Scientist: The target is an antibiotic biosynthesis monooxygenase from Pseudomonadota: MTHLIAIAATARAKANRSEELGAAFMALVAPSRAEPGSIVYELHRSTQDADLWMVYEVWASQEAFDAHLATAHLQAFLGRAPELVEGDIDIQPFVPLTRAP

The starting nanobody, numbered sequentially, is: EVQLAESGGGLVEPGGSLRLSCAASGRFLYPKAMGWGRQAPGKQRELVATISYEGNTKYVDSVKGRFTISRDNAKNTVYLQMNSLKPEDTAVYYCNALSVLLDGSMRYSWGQGTQVTVSS

The predicted pose of the binder on its target:
Amino acid sequence: MTHLIAIAATARAKANRSEELGAAFMALVAPSRAEPGSIVYELHRSTQDADLWMVYEVWASQEAFDAHLATAHLQAFLGRAPELVEGDIDIQPFVPLTRAP
Amino acid sequence: EVQLAESGGGLVEPGGSLRLSCAASGRFLYPKAMGWGRQAPGKQRELVATISYEGNTKYVDSVKGRFTISRDNAKNTVYLQMNSLKPEDTAVYYCNALSVLLDGSMRYSWGQGTQVTVSS
């Protein structure tokens, strides 16, 4: 049985790179929403820290999320991340408890 | 936390070969994926090759047929065999990994890089 996967992906911009990081994330939104199994893909910026960005994602299955990780648009973003992101990108998986399949 | 340490860079003539390696260490269950990116001076970093824990590989078109990625899961180490090197391959090469941590979360991280220079 296939289960929904929720993801909170968080990245902090390097000094003076926050707008560039935001633009790089924004470029992911439309292509990611067009992927098979994409249910939610929403970019957020912290109200407390202008350098902190988060993408909330819901995928139809683990296979859909794994396929997302292999897409050209995400791989292009990951290739740029070391120039834009301070530290690592944090990816937290969740089981949606209130979203219907 | 995950640390990545690259080695194997150097100076080589066009047509030559180099083998890069990168070991992952730290507190994690396993590197779900490992790979290599590169950054030439004044250019954006680009991905070069990736390999999943199961051994599935992907390459950018510019290196297909010349570069081979492989991994040793027992050592948490990824390799990049670079053959038929060209001046345009000159870059700092960075190891990257998507690691599953002990609490089940994941981290995408990268190393400090190793210089590859292809020059006559």
């Amino acid at each position: 049985m296939t289960h929904l996967i929720a993801i909170a992906a968080t990245a902090r911009a390097k000094a003076n790179r926050s707008e560039e990081l935001g633009a790089a994330f924004m470029a992911l939104v439309a292509p990611s929403r067009a992927e098979p199994g994409s249910i939610v893909y929403e970019l957020h910026r912290s109200t407390q820290d202008a350098d902190l960005w988060m993408v909330y994602e819901v995928w139809a299955s683990q296979e859909a999320f794994d396929a997302h990780l292999a897409t050209a648009h995400l791989q292009a973003f990951l290739g740029r991340a070391p120039e834009l992101v301070e530290g690592d990108i944090d990816i937290q998986p969740f089981v949606p408890l209130t979203r219907a399949p | 936390e995950v640390q990545l340490a690259e080695s194997g860079g150097g100076l080589v003539e066009p047509g030559g070969s180099l083998r890069l390696s990168c070991a992952a260490s730290g507190r994690f269950l396993y590197p779900k994926a490992m790979g290599w990116g590169r950054q030439a001076p004044g250019k954006q970093r680009e991905l070069v090759a990736t390999i999943s824990y199961e051994g599935n590989t992907k390459y950018v078109d510019s290196v297909k047929g010349r570069f081979t990625i492989s991994r040793d899961n027992a050592k948490n180490t990824v390799y990049l065999q670079m053959n038929s090197l060209k001046p345009e391959d000159t870059a700092v090469y960075y190891c990257n990994a998507l690691s599953v941590l002990l609490d089940g979360s994941m981290r995408y991280s990268w190393g400090q890089g190793t210089q590859v220079t292809v020059s006559s």

Colleague: Every structure and binding outcome here is a computational prediction, not a measurement.

Scientist: What does Y30→L + Y108→F do to the binder?

Colleague: Predicted affinity falls. Position 30, in CDR1, has no steady contact either way. In CDR3, F108 keeps tyrosine's backbone hydrogen bond with target I89 and its packing against L78, but loses packing against I89. Binder W110 trades contact with target A81 for a hydrogen bond to L78's backbone. Either edit could be responsible.

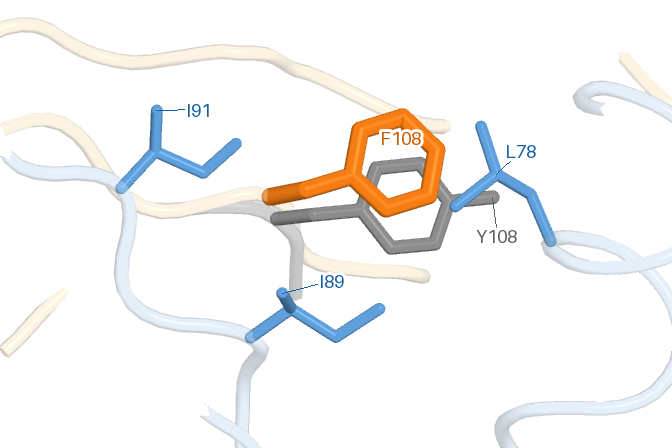
Y108→F near target L78, I89 and I91, with the old side chain gray, the new orange and target residues blue. Each close-up shows one of several predicted models, with close polar atoms joined by dashes; the text counts only contacts that most of the models share.

Scientist: And G104→N + Y108→E?

Colleague: It is a far poorer predicted binder, with no reliable placement on the target. G104, in CDR3, only grazes target P93 in the parent. Glutamate would put a charge beside hydrophobic L78 and I89, a plausible cost, though losing glycine's flexibility may also matter.

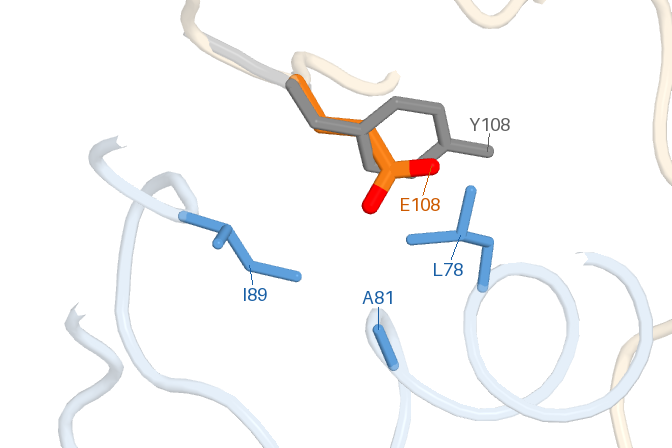
Y108→E overlaid on the parent's pose, near target L78, A81 and I89.

Scientist: What about L98→Q + S109→N, both in CDR3?

Colleague: Predicted affinity drops sharply, and the binding position becomes uncertain. The parent's L98 brushes target L69 and I91, and S109 brushes D88. Polar glutamine may suit those hydrophobic neighbours badly, but such faint contacts explain little.

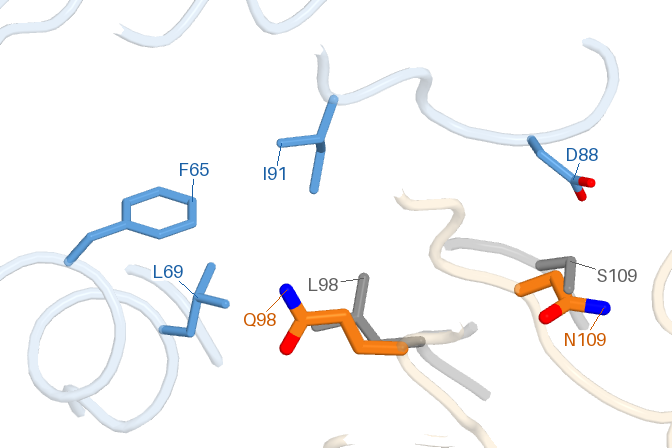
L98→Q + S109→N near target F65, L69, D88 and I91.

Scientist: How does G104→Y + R107→Y fare?

Colleague: It comes out far behind in the prediction, without a dependable pose. Binder R107 lies against target D88 and forms a salt bridge with D90. Tyrosine cannot supply that charge, and a ring replacing glycine might distort the loop.

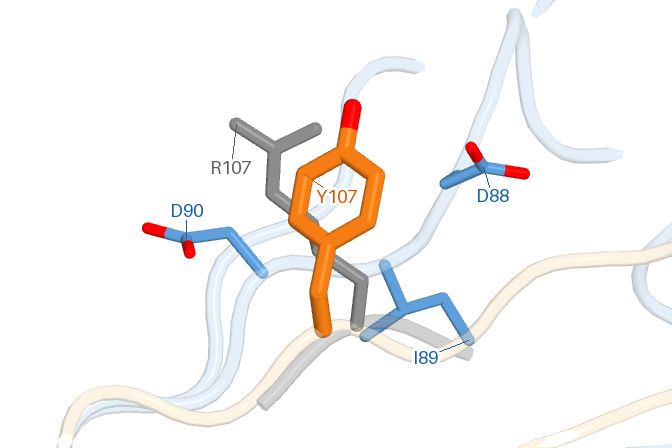
R107→Y near target D88, I89 and D90.

Scientist: What happens with K58→F + M106→R?

Colleague: Predicted affinity is much lower. In CDR2, K58's hydrogen bond to target A70's backbone disappears, and phenylalanine finds no steady partner. In CDR3, R106 retains methionine's backbone bond and packing with target I91 but loses F65. That hydrophobic patch probably disfavors a charge.

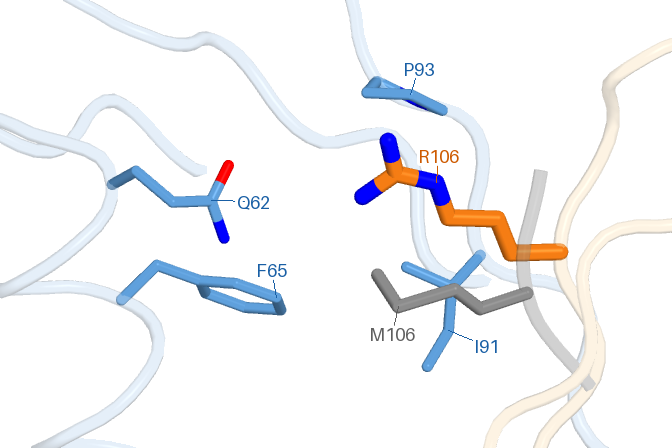
M106→R near target Q62, F65, I91 and P93.

Scientist: And R107→P + Y108→T?

Colleague: Predicted affinity falls steeply, and no trustworthy pose emerges. Proline removes the charge facing target D90 and could disturb CDR3's backbone pairing with the target strand. Threonine offers L78 and I89 less surface than tyrosine.

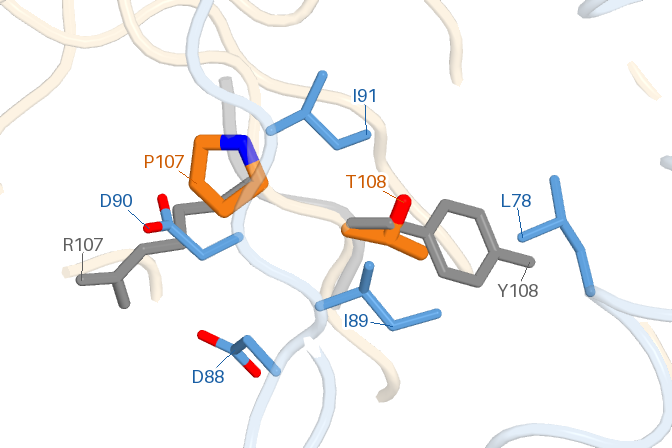
R107→P + Y108→T overlaid on the parent's pose, near target L78, D88, I89, D90 and I91.

Scientist: What does K32→H + R107→K give?

Colleague: A much poorer predicted binder. In CDR1, K32's salt bridge with target D66 gives way to a glancing histidine contact. K107 still pairs with D90 and touches D88, but no longer packs against D90. Either loss could contribute.

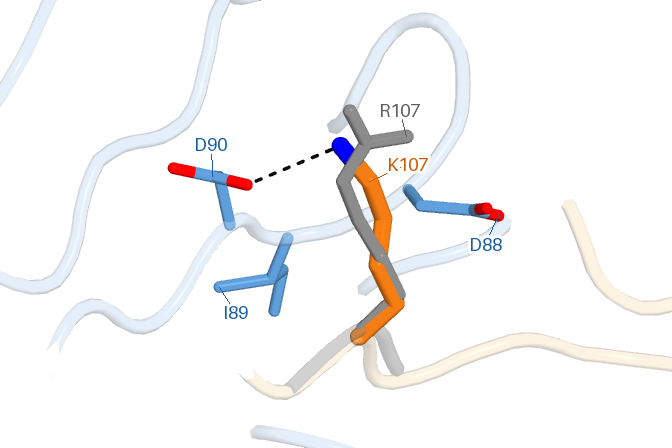
R107→K near target D88, I89 and D90.

Scientist: How about S105→L + S109→N?

Colleague: Predicted affinity is far lower. In CDR3, L105 adds target D90 to serine's contact with Q92, and N109 sits closer against D88, while binder W110 loses A81. The contacts don't explain the drop, though leucine cannot hydrogen-bond to those polar side chains.

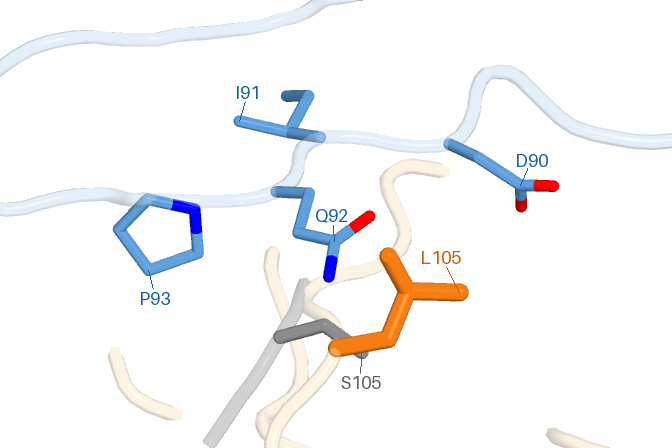
S105→L near target D90, I91, Q92 and P93.

Scientist: And T50→L + Y108→F?

Colleague: Predicted affinity rises, so this becomes the parent. In CDR2, T50 only skims target Q75, whereas leucine rests against both A70 and Q75. F108 preserves tyrosine's contacts with L78 and I89, and W110 again swaps A81 for L78's backbone. Since Y108→F also appeared in a losing variant, leucine's fuller packing is a plausible, unisolated cause.

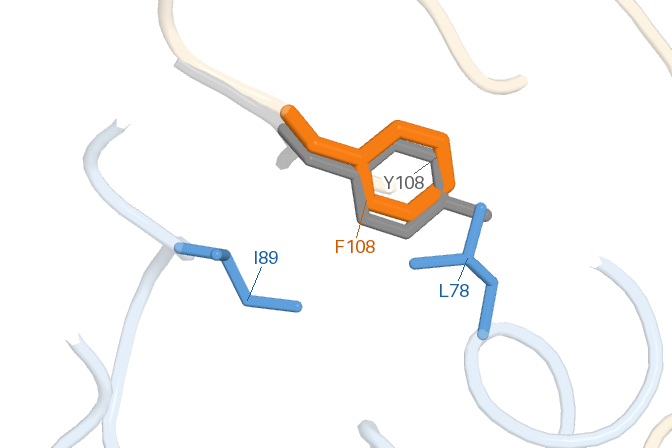
Y108→F near target L78 and I89.

Scientist: From that parent, what does S105→L + F108→L do?

Colleague: It comes out behind in the prediction. L105 meets target Q92, where serine now makes only light contact, and L108 keeps phenylalanine's partners. Elsewhere, binder K32 loses its salt bridge, and K58 and W110 their hydrogen bonds, though W110 gains packing against target A81 and I89. The binder may sit slightly differently.

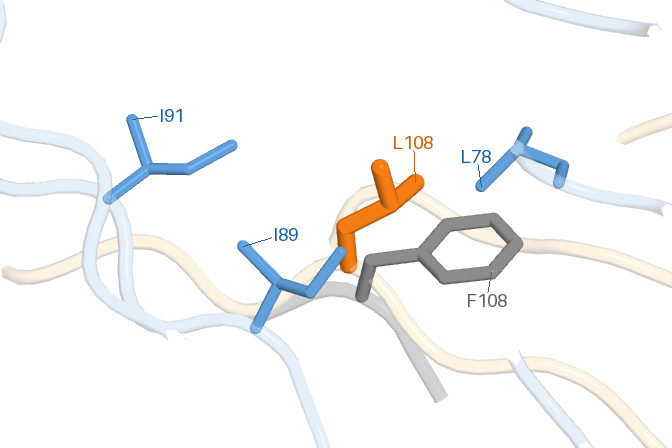
F108→L near target L78, I89 and I91.

Scientist: What about L98→Y + R107→L?

Colleague: Predicted affinity is about unchanged, so the parent stays. Y98 reaches target L78 and I91 as well as leucine's partner L69. L107 still lies against D88 and D90, without the salt bridge. A gain may offset a loss, but that bridge appears dispensable here.

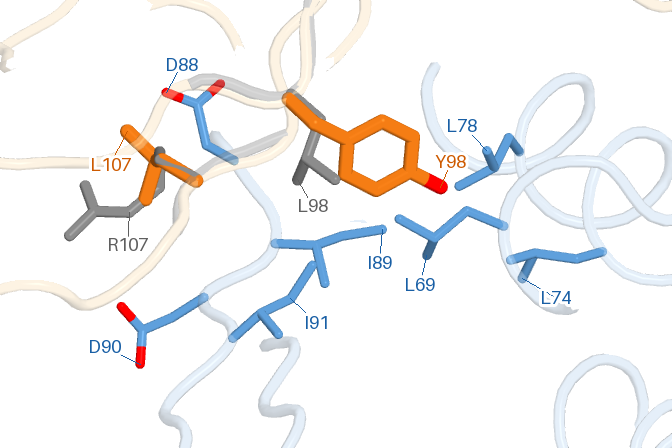
L98→Y + R107→L near target L69, L74, L78, D88, I89, D90 and I91.

Scientist: And L98→I + S105→H?

Colleague: This is a better predicted binder and the new parent. I98 touches target L69 as leucine does. H105 turns serine's faint contacts into packing and hydrogen bonds with D90 and Q92. A polar ring seems suited to this part of the strand, although isoleucine may contribute too.

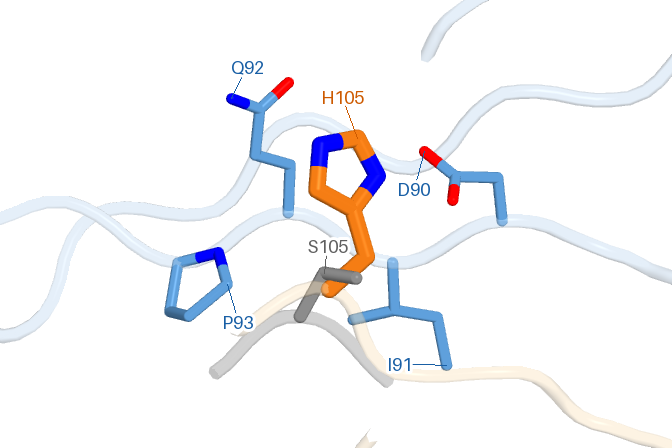
S105→H near target D90, I91, Q92 and P93.

Scientist: How does K32→Y + A33→Q fare?

Colleague: It comes out ahead in the prediction, and both edits carry forward. Y32 replaces the salt bridge with hydrogen bonds to target Q62 and D66, and leans against D66 and L69. Q33 grazes L69 and Q75, where alanine has no steady contact. Tyrosine's ring and hydroxyl plausibly suit this partly polar, partly hydrophobic helix.

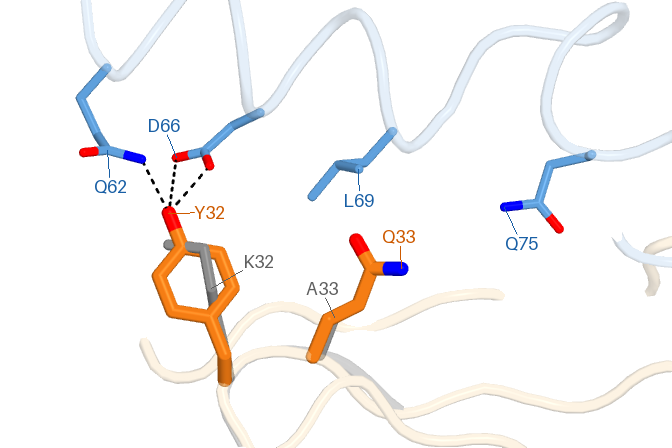
K32→Y + A33→Q near target Q62, D66, L69 and Q75.

Scientist: What does Q33→S + K58→I do?

Colleague: Predicted affinity is lower. S33 loses glutamine's light contacts, and I58 touches target A70 without lysine's hydrogen bond. Binder I98 gains target I91, but L50 loses Q75 and M106 loses F65, suggesting a looser fit against the helices.

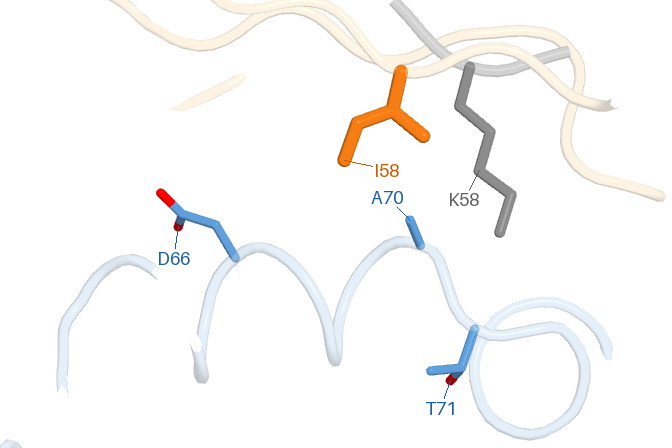
K58→I near target D66, A70 and T71.

Scientist: And R107→K + F108→V?

Colleague: Predicted affinity falls a long way. K107 keeps the D90 salt bridge, V108 keeps target L78 and I89, and framework R45 loses target P82. These contacts hardly account for it, though valine may fill the ring's space poorly.

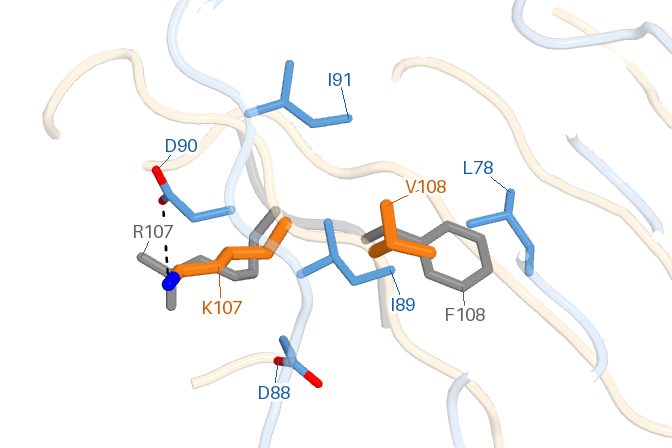
R107→K + F108→V near target L78, D88, I89, D90 and I91.

Scientist: What about K58→R + S109→T?

Colleague: Predicted affinity stays about level, and neither edit is kept. R58 touches target A70 but drops the hydrogen bond. T109 retains the hydrogen bond serine now makes with D88 and adds packing there, perhaps compensating.

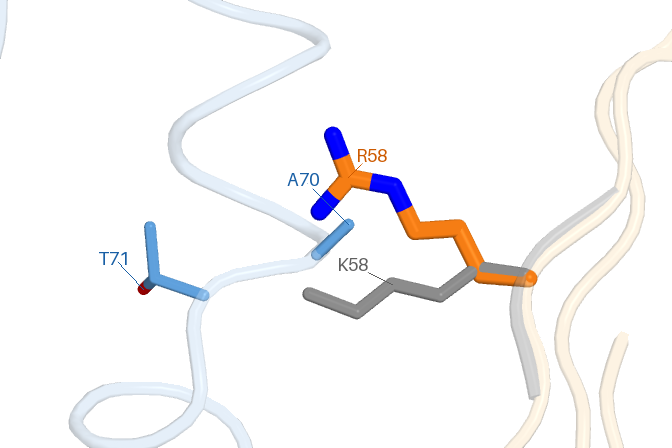
K58→R near target A70 and T71.

Scientist: And G104→I + M106→V?

Colleague: It is a far poorer predicted binder, with no reliable pose. Valine may be too short to span target F65 and I91 as methionine does, and isoleucine may constrain the loop where glycine skims P93.

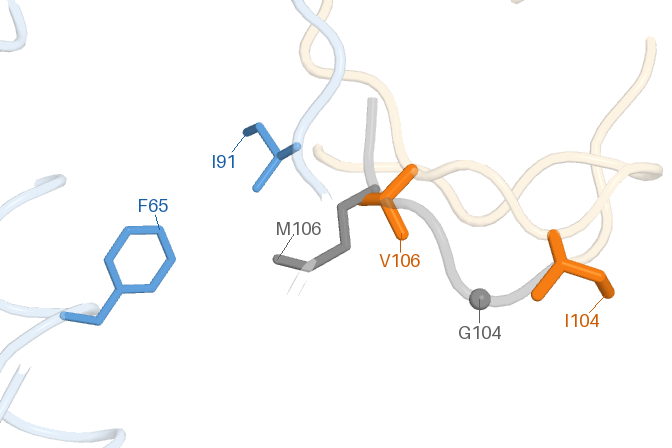
G104→I + M106→V, with target F65 and I91.

Scientist: Which design is best overall?

Colleague: The one carrying K32→Y + A33→Q + T50→L + L98→I + S105→H + Y108→F. Its modelled interface is confident, and its predicted affinity is far higher than the start's: EVQLAESGGGLVEPGGSLRLSCAASGRFLYPYQMGWGRQAPGKQRELVALISYEGNTKYVDSVKGRFTISRDNAKNTVYLQMNSLKPEDTAVYYCNAISVLLDGHMRFSWGQGTQVTVSS

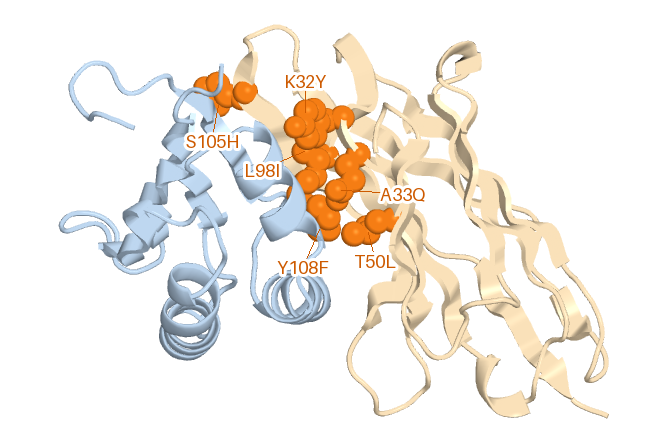
The final complex, with the target pale blue, the binder pale orange and side chains changed from the start as orange spheres.

Scientist: So what does this target want from a binder?

Colleague: The predictions favor a CDR3 whose backbone pairs with the target strand, binder 106 with I91 and 108 with I89. Their side chains are best hydrophobic and substantial: methionine reaching F65, and an aromatic ring against L78. The strand's polar residues and the adjoining loop suit histidine at 105 for D90 and Q92, arginine at 107 for D90, and serine or threonine at 109 for D88.

Against the helices, the predictions favor binder Y32 at Q62, D66 and L69, with Q33 beside it, a hydrophobic residue at 98 for L69, L50 at A70 and Q75, and K58 at A70. Framework Q44, R45, L47 and W110 cover the target's stretch from Q75 to P82.

They argue against replacing binder G104, against charged or small residues at 106 and 108, and against leucine at 105, lysine or proline at 107 and asparagine at 109. All edits came in pairs, so each single-position preference remains an inference.